# Side chains at the interface of a minibinder and C-factor

The starting design was a 72-residue minibinder that rested two helices against its target, C-factor.

Target sequence: MHVVVTGSSRGIGRELKTRLAARGDRVTGTSRDHSSGTRLDVSDPGQQARFAAQIKGDAVDLLVCNAGVYLDKAMKLEDYSAELWNKTLTVNVSGVFLTVQAMLPNLRLAETPRIAIISSQMASNARAPGGSYAYRASKAAVLNLGRNLATDLAQERIAVGIYHPGWVRTDMGGSSGEISVEESAIGLMHEFDMLSMETTGCFHSWDGRVQPY

Starting binder sequence: MSSSSSSSSEERRLLLRKYYHAAYLALKKRGFSEKEAAELYEPLRKAAGKGLSEEELKRIFEEIMEEAKRRR

This is the structural model for those sequences.
Amino acid sequence: MHVVVTGSSRGIGRELKTRLAARGDRVTGTSRDHSSGTRLDVSDPGQQARFAAQIKGDAVDLLVCNAGVYLDKAMKLEDYSAELWNKTLTVNVSGVFLTVQAMLPNLRLAETPRIAIISSQMASNARAPGGSYAYRASKAAVLNLGRNLATDLAQERIAVGIYHPGWVRTDMGGSSGEISVEESAIGLMHEFDMLSMETTGCFHSWDGRVQPY
Amino acid sequence: MSSSSSSSSEERRLLLRKYYHAAYLALKKRGFSEKEAAELYEPLRKAAGKGLSEEELKRIFEEIMEEAKRRR
């Protein structure tokens, strides 16, 4: 299976890349810098075009849209800037769309193409605990985008799943996350393996539970 | 809302996921590599979307564990 993973230089993306490769899948990982895999800033149209050219003619069985930013953690309302908002939406929303758009020719070459979009429980409209306005808004937007992509791509038998990766401990030395990067990656791999036309448009947690929209 | 109309399909999906994860953990605990484990639990990957009963999933799980013993 050929898997493309965006944002694969650290955290969940790196763990996904490592485990999928160890399983025997061909994994094309991307990051914003040269430190691992192919360079791709998902928000940059020129880099998207170069990436698409590099893998032209390759079938992609699974596209994992994992690249994202969380710039407003613990930020006070009065400290937000238009630049922070624009960056957040451009990477977390537009960047996902541009990646899907760029990879669509490759997805069409696969027998059972799938798109996995990493969102968050923070995307849910059923809960409003406050804070993190730009991040929450961006994850709600990409959830909506993913659901509508699922509807339109169903005609081409491309399944689209949207996922909450868990509250992951990404820092050494006292992260308050509920699960490890390893637990998240294992759970997500199981979810990706079960993604099909029967489940297209889903919003699931890493552990398989349905998340409220 | 159509939560009642999808509940049995949802229950079977979660049941498949439960056996899938159990097989993965059992194979890793026995020292199989990611590749070896993936070859062994392939029947559960192929069961996705088939709506299998718990009896069918248990049989597949047991067959996976028996094949794992043979590969020791």

All structures and binding effects described here were computed, not measured.

Helix 1 of the binder supplied most of the interface. Its residues E10, R13, L14 and R17 faced the target's C-terminal loops, with both arginines also reaching target E191, while L16, Y20, H21 and Y24 followed the target helix bearing H190 and M194. On binder helix 2, E34, K35 and A38 met another target helix around R19 and R23, and binder R45 paired with target D193.

## Helix 1 at the target's C-terminal loops

The first mutant carried R17V. Binder R17 had formed a salt bridge with target E191, hydrogen-bonded to the backbone of G187, W206 and D207, and lain against M194, D207 and G208. The prediction was that the edit greatly weakened binding. Valine only grazed the target, probably because its short, branched side chain could not span the gap.

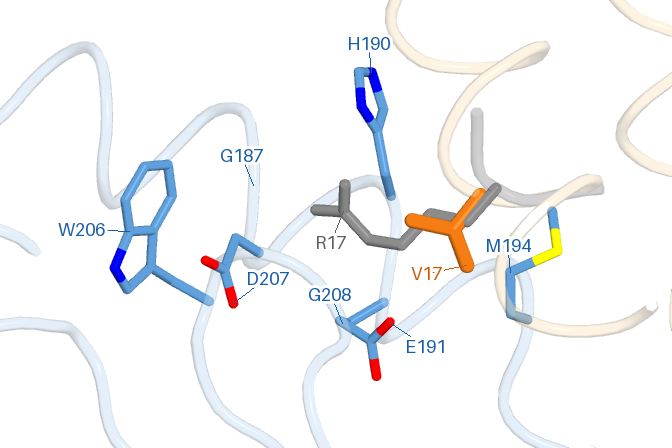
Close-up of R17V near target G187, E191, M194, W206 and D207, with the old side chain gray, the new one orange and target residues blue. In every panel, a dashed line is a polar contact in that particular model; the text goes by what most predictions agree on, which may be fewer bonds.

The edit E10V, also made on the starting design, replaced a glutamate that rested on target V210. In predicted binding, the advantage went to the starting design. The new valine hardly reached V210, and binder K35 lost its packing against target R23. Even beside a hydrophobic partner, length may have mattered more than hydrophobicity.

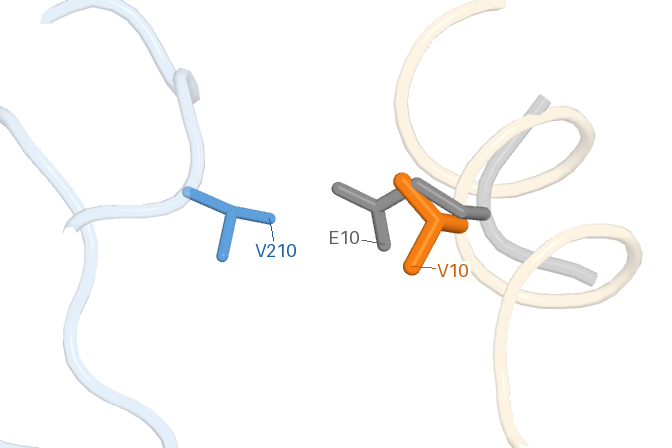
Close-up of E10V with target V210.

R13T changed an arginine that paired with target E191, lay against H204, and hydrogen-bonded to H204 and the backbone of G208. Computed affinity turned out far lower. Threonine touched only target T199. Elsewhere, binder Y20 gained contact with target M194, and binder R17 lost its hydrogen bond to target D207. Threonine was presumably too small to occupy the site.

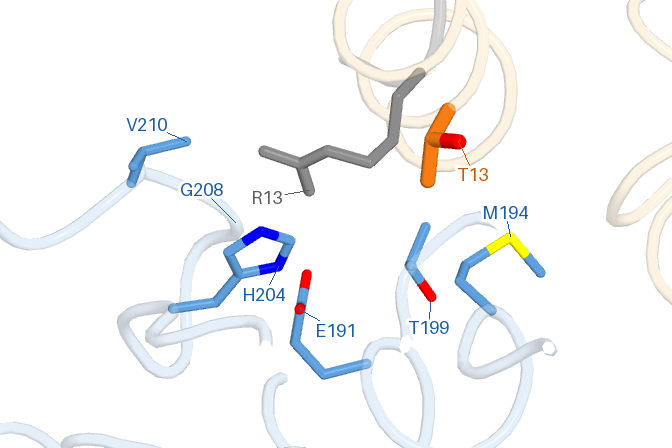
Close-up of R13T with target E191, T199, H204 and G208.

R13I put a hydrophobic, branched side chain in place of the same arginine, between target E191, H204 and G208. In the modelling, this appeared to compromise binding severely. The mutant could not be placed reliably on the target, so its contacts offered no explanation, although hydrophobicity alone seemed insufficient here.

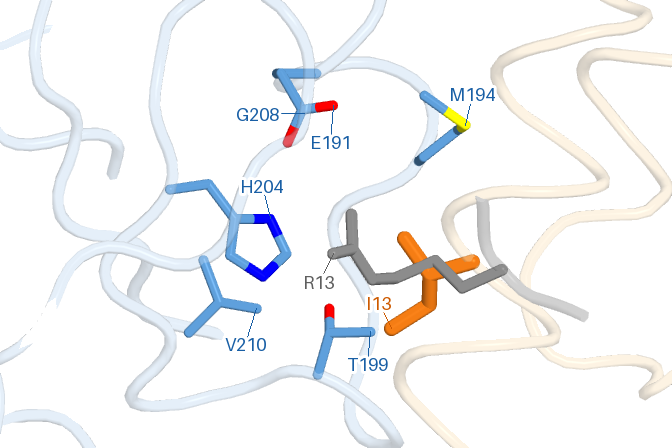
Close-up of R13I with target E191, M194, H204 and G208.

R13Q exchanged that arginine, with its links to target E191, H204 and G208, for a flexible, neutral amide. Binding was expected to be much weaker. Like threonine, glutamine settled against target T199 and made none of the original bonds, while binder K35 lost its packing on target R23. Hydrogen-bonding ability was apparently of little use without the reach to apply it.

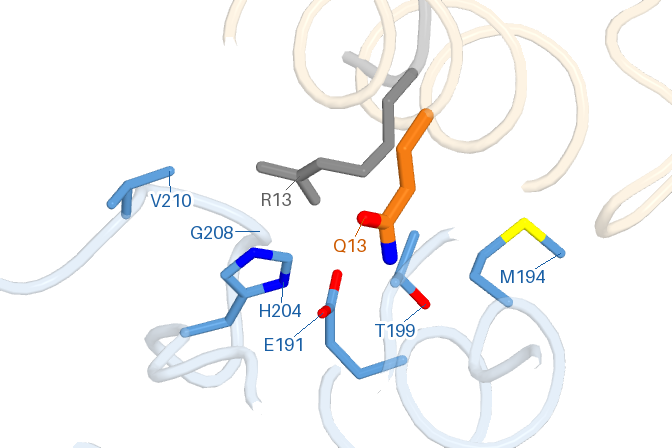
Close-up of R13Q with target E191, T199, H204 and G208.

## The patch around target R19 and R23

Y24S removed a ring that lay on target I186 and H190 and hydrogen-bonded to R19. Set against this mutant, the starting design held a large advantage in predicted binding. No dependable arrangement of the complex emerged. Serine retained a hydroxyl group, but probably could neither extend it as far nor cover the same surface.

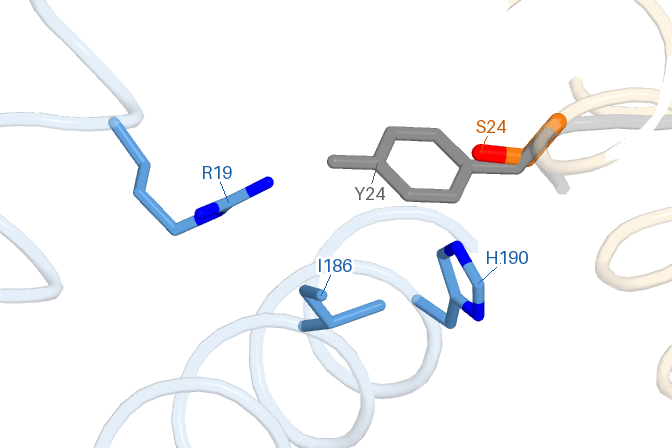
Close-up of Y24S with target R19, I186 and H190.

On helix 2, A38Y replaced an alanine that touched target R23. Predicted affinity came out higher, and this mutant became the best design so far, passing Y38 to the mutants that followed. Tyrosine also lay against R23, plausibly offering the arginine a broader surface. Binder R45 no longer sat close to the like charge of target R23, which may have helped too. Binder R17 gained packing on target H190 while losing its hydrogen bond to D207 and its contact with G208.

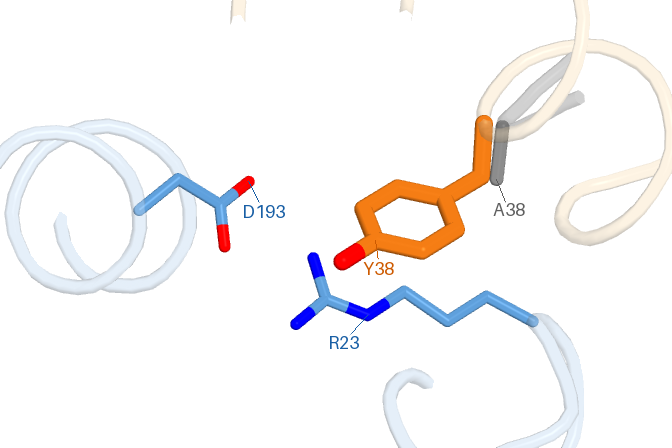
Close-up of A38Y with target R23 and D193.

## Helix 1 along target H190

R17K kept the positive charge at position 17. The arginine now paired with target E191, bonded to the backbone of G187 and W206, and pressed against H190, M194 and D207. By the calculations, the edit appeared to impair binding greatly. Lysine nevertheless made all the same contacts, so these did not explain the loss.

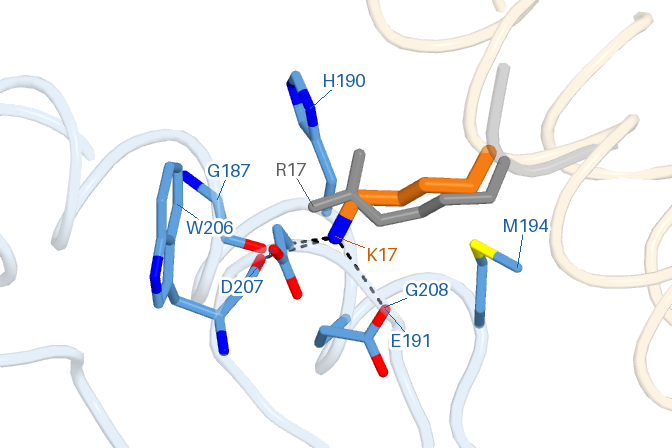
Close-up of R17K with target G187, H190, E191 and W206.

R17M offered an uncharged side chain where arginine had engaged target E191 and the nearby backbone. The forecast was that binding stayed about the same, and the edit was not kept. Methionine lay along target H190, E191 and M194 without polar bonds, and binder R45 gained packing on target D193. A long nonpolar chain could perhaps make up through packing what the shorter valine, tried in the starting design, could not. Together with lysine, it suggested that positive charge here was neither necessary nor sufficient.

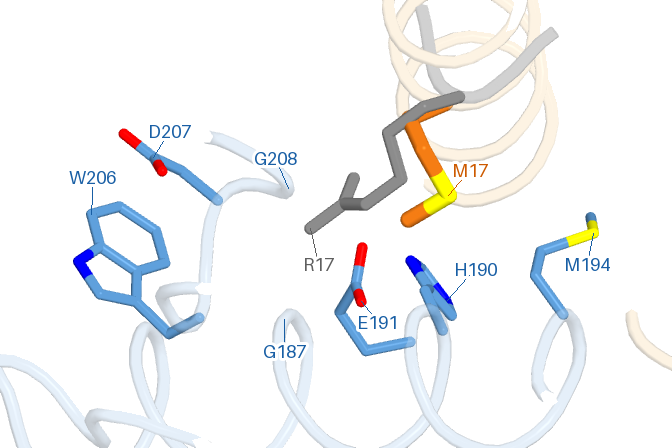
Close-up of R17M with target H190, E191 and M194.

Y24T returned to the tyrosine spanning target R19, I186 and H190. The comparison of predicted binding favored the best design so far. Threonine touched and hydrogen-bonded to H190 but reached neither R19 nor I186. Binder R17 gained a hydrogen bond to target H190 as binder H21 lost its own, and binder K28 came near the like charge of target R19. As with serine, a small hydroxyl-bearing residue seemed a poor substitute for the ring.

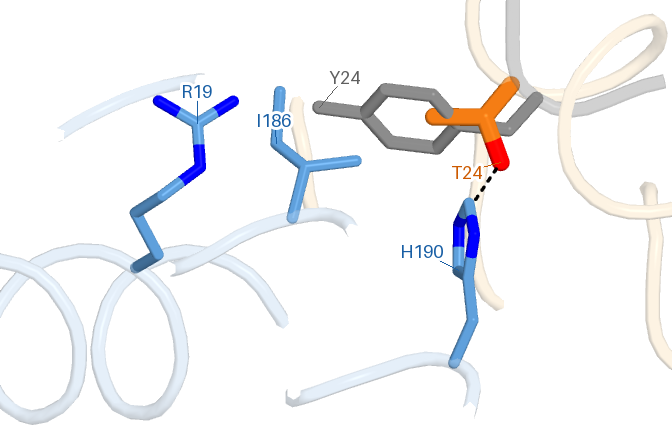
Close-up of Y24T with target R19, I186 and H190.

## The charged surface from target R19 to D193

E34R reversed the charge of a glutamate that formed a salt bridge with target R19 and touched A22 and R23. Modelled affinity proved far lower. The binder's placement became uncertain, leaving no new contacts to interpret. The likely cause was the exchange of attraction for repulsion beside the target's arginines.

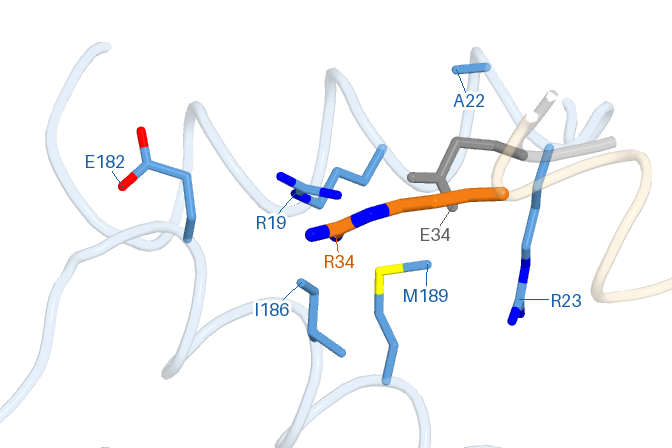
Close-up of E34R, laid onto the earlier design's pose, with target R19, A22 and R23.

K35R altered the neighboring lysine, which leaned on target R23. In the predictions, the edit appeared roughly neutral, and lysine was retained. Arginine made the same contact, suggesting that either long, flexible side chain could serve despite sharing its partner's charge.

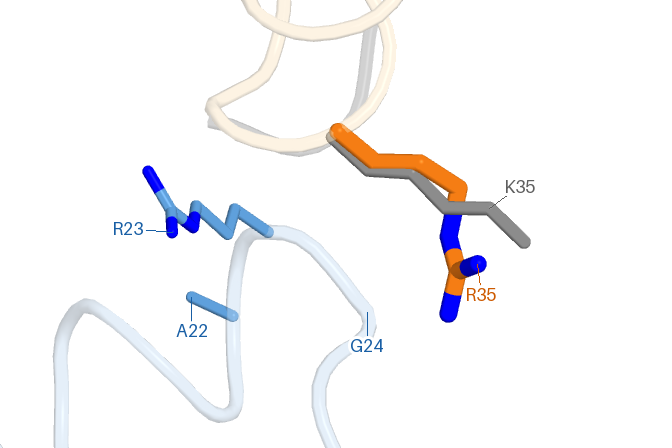
Close-up of K35R with target A22, R23 and G24.

On helix 1, Y20D replaced a tyrosine that covered target H190 and D193 and hydrogen-bonded to the latter. The expectation from the model was much weaker binding. Aspartate made only a hydrogen bond to H190. Binder R17 also lost its bond to target G187, although binder R45 gained packing on target D193. Removing the ring and bringing a negative charge near D193 probably both contributed.

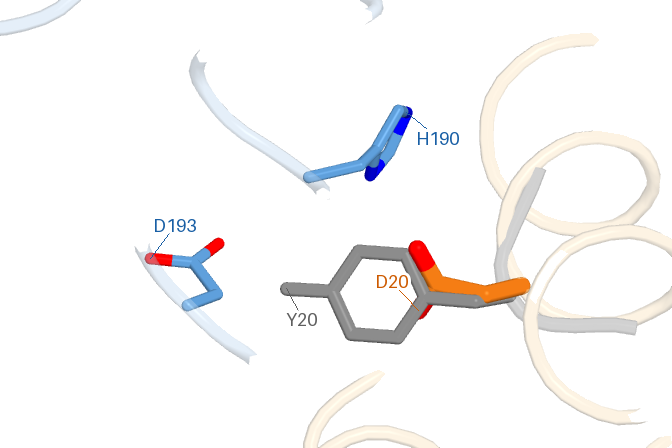
Close-up of Y20D with target H190 and D193.

K35W put a large aromatic group where lysine had touched target R23. Predicted binding favored the best design so far by a wide margin. The modelling yielded no trustworthy position for this mutant. Since arginine had been tolerated, tryptophan's rigid bulk or lack of charge may have been responsible.

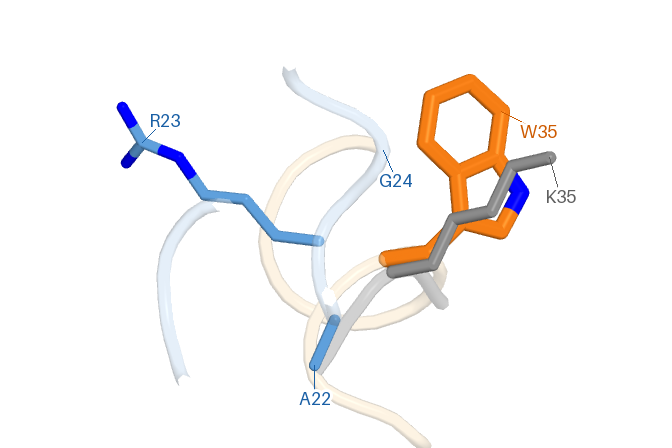
Close-up of K35W with target A22, R23 and G24.

## The flanks at target H204 and R23

R13Y replaced an arginine that, in the best design so far, lay against target H204 and hydrogen-bonded to it and to the backbone of G208. Computed affinity turned out higher, and the edit was carried forward alongside A38Y. Tyrosine hydrogen-bonded to target E191 and nestled among E191, M194, T199, H204 and G208, while binder R45 gained packing on target D193. The ring seemingly filled the site and delivered a polar tip, a combination that threonine, isoleucine and glutamine had not provided in the starting design.

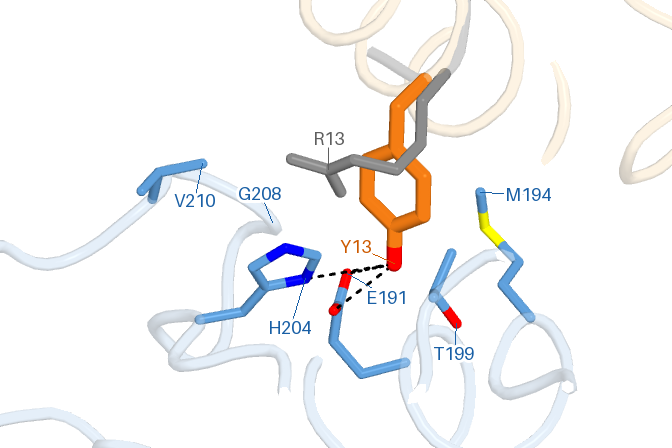
Close-up of R13Y with target E191, M194, T199, H204 and G208.

Y38Q substituted glutamine for the tyrosine resting on target R23. According to the calculations, it appeared to compromise binding severely relative to the best design so far, and tyrosine stayed. Glutamine still touched R23, and binder Y20 gained contact with target M194, so the contacts alone did not account for the drop. Because tyrosine outperformed both alanine and glutamine, an aromatic face against the arginine's charged group was a plausible explanation.

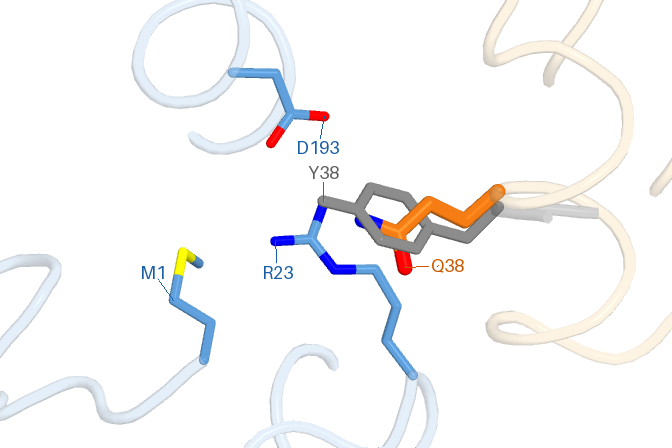
Close-up of Y38Q with target M1, R23 and D193.

## The interface as a whole

The best design overall carried R13Y and A38Y. It was predicted to bind far better than the starting design, and its interface was modelled with confidence.

Final binder sequence: MSSSSSSSSEERYLLLRKYYHAAYLALKKRGFSEKEAYELYEPLRKAAGKGLSEEELKRIFEEIMEEAKRRR

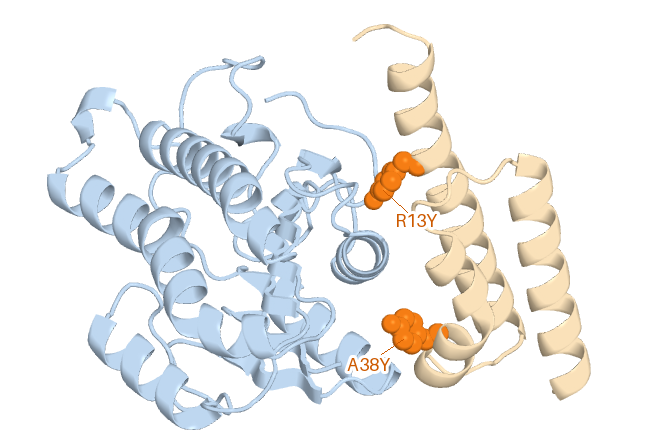
The whole final complex, with the target pale blue, the binder pale orange and the side chains changed by R13Y and A38Y as orange spheres.

On binder helix 1, the predictions favored side chains with reach and ample packing surface. Position 13 did best with tyrosine near target E191 and H204, followed by arginine. Position 17 accepted arginine or methionine, but not valine or lysine. Tyrosines at 20 and 24 suited the surface around target H190, and glutamate was preferred to valine at position 10.

On binder helix 2, the predictions favored partners for the target's arginines: an acidic residue at 34 for target R19, an aromatic ring at 38 for target R23, and a flexible lysine or arginine at 35. The changes to avoid were shrinking the interface tyrosines, placing short branched residues at 13 or 17, reversing the charge at 34 and introducing tryptophan at 35.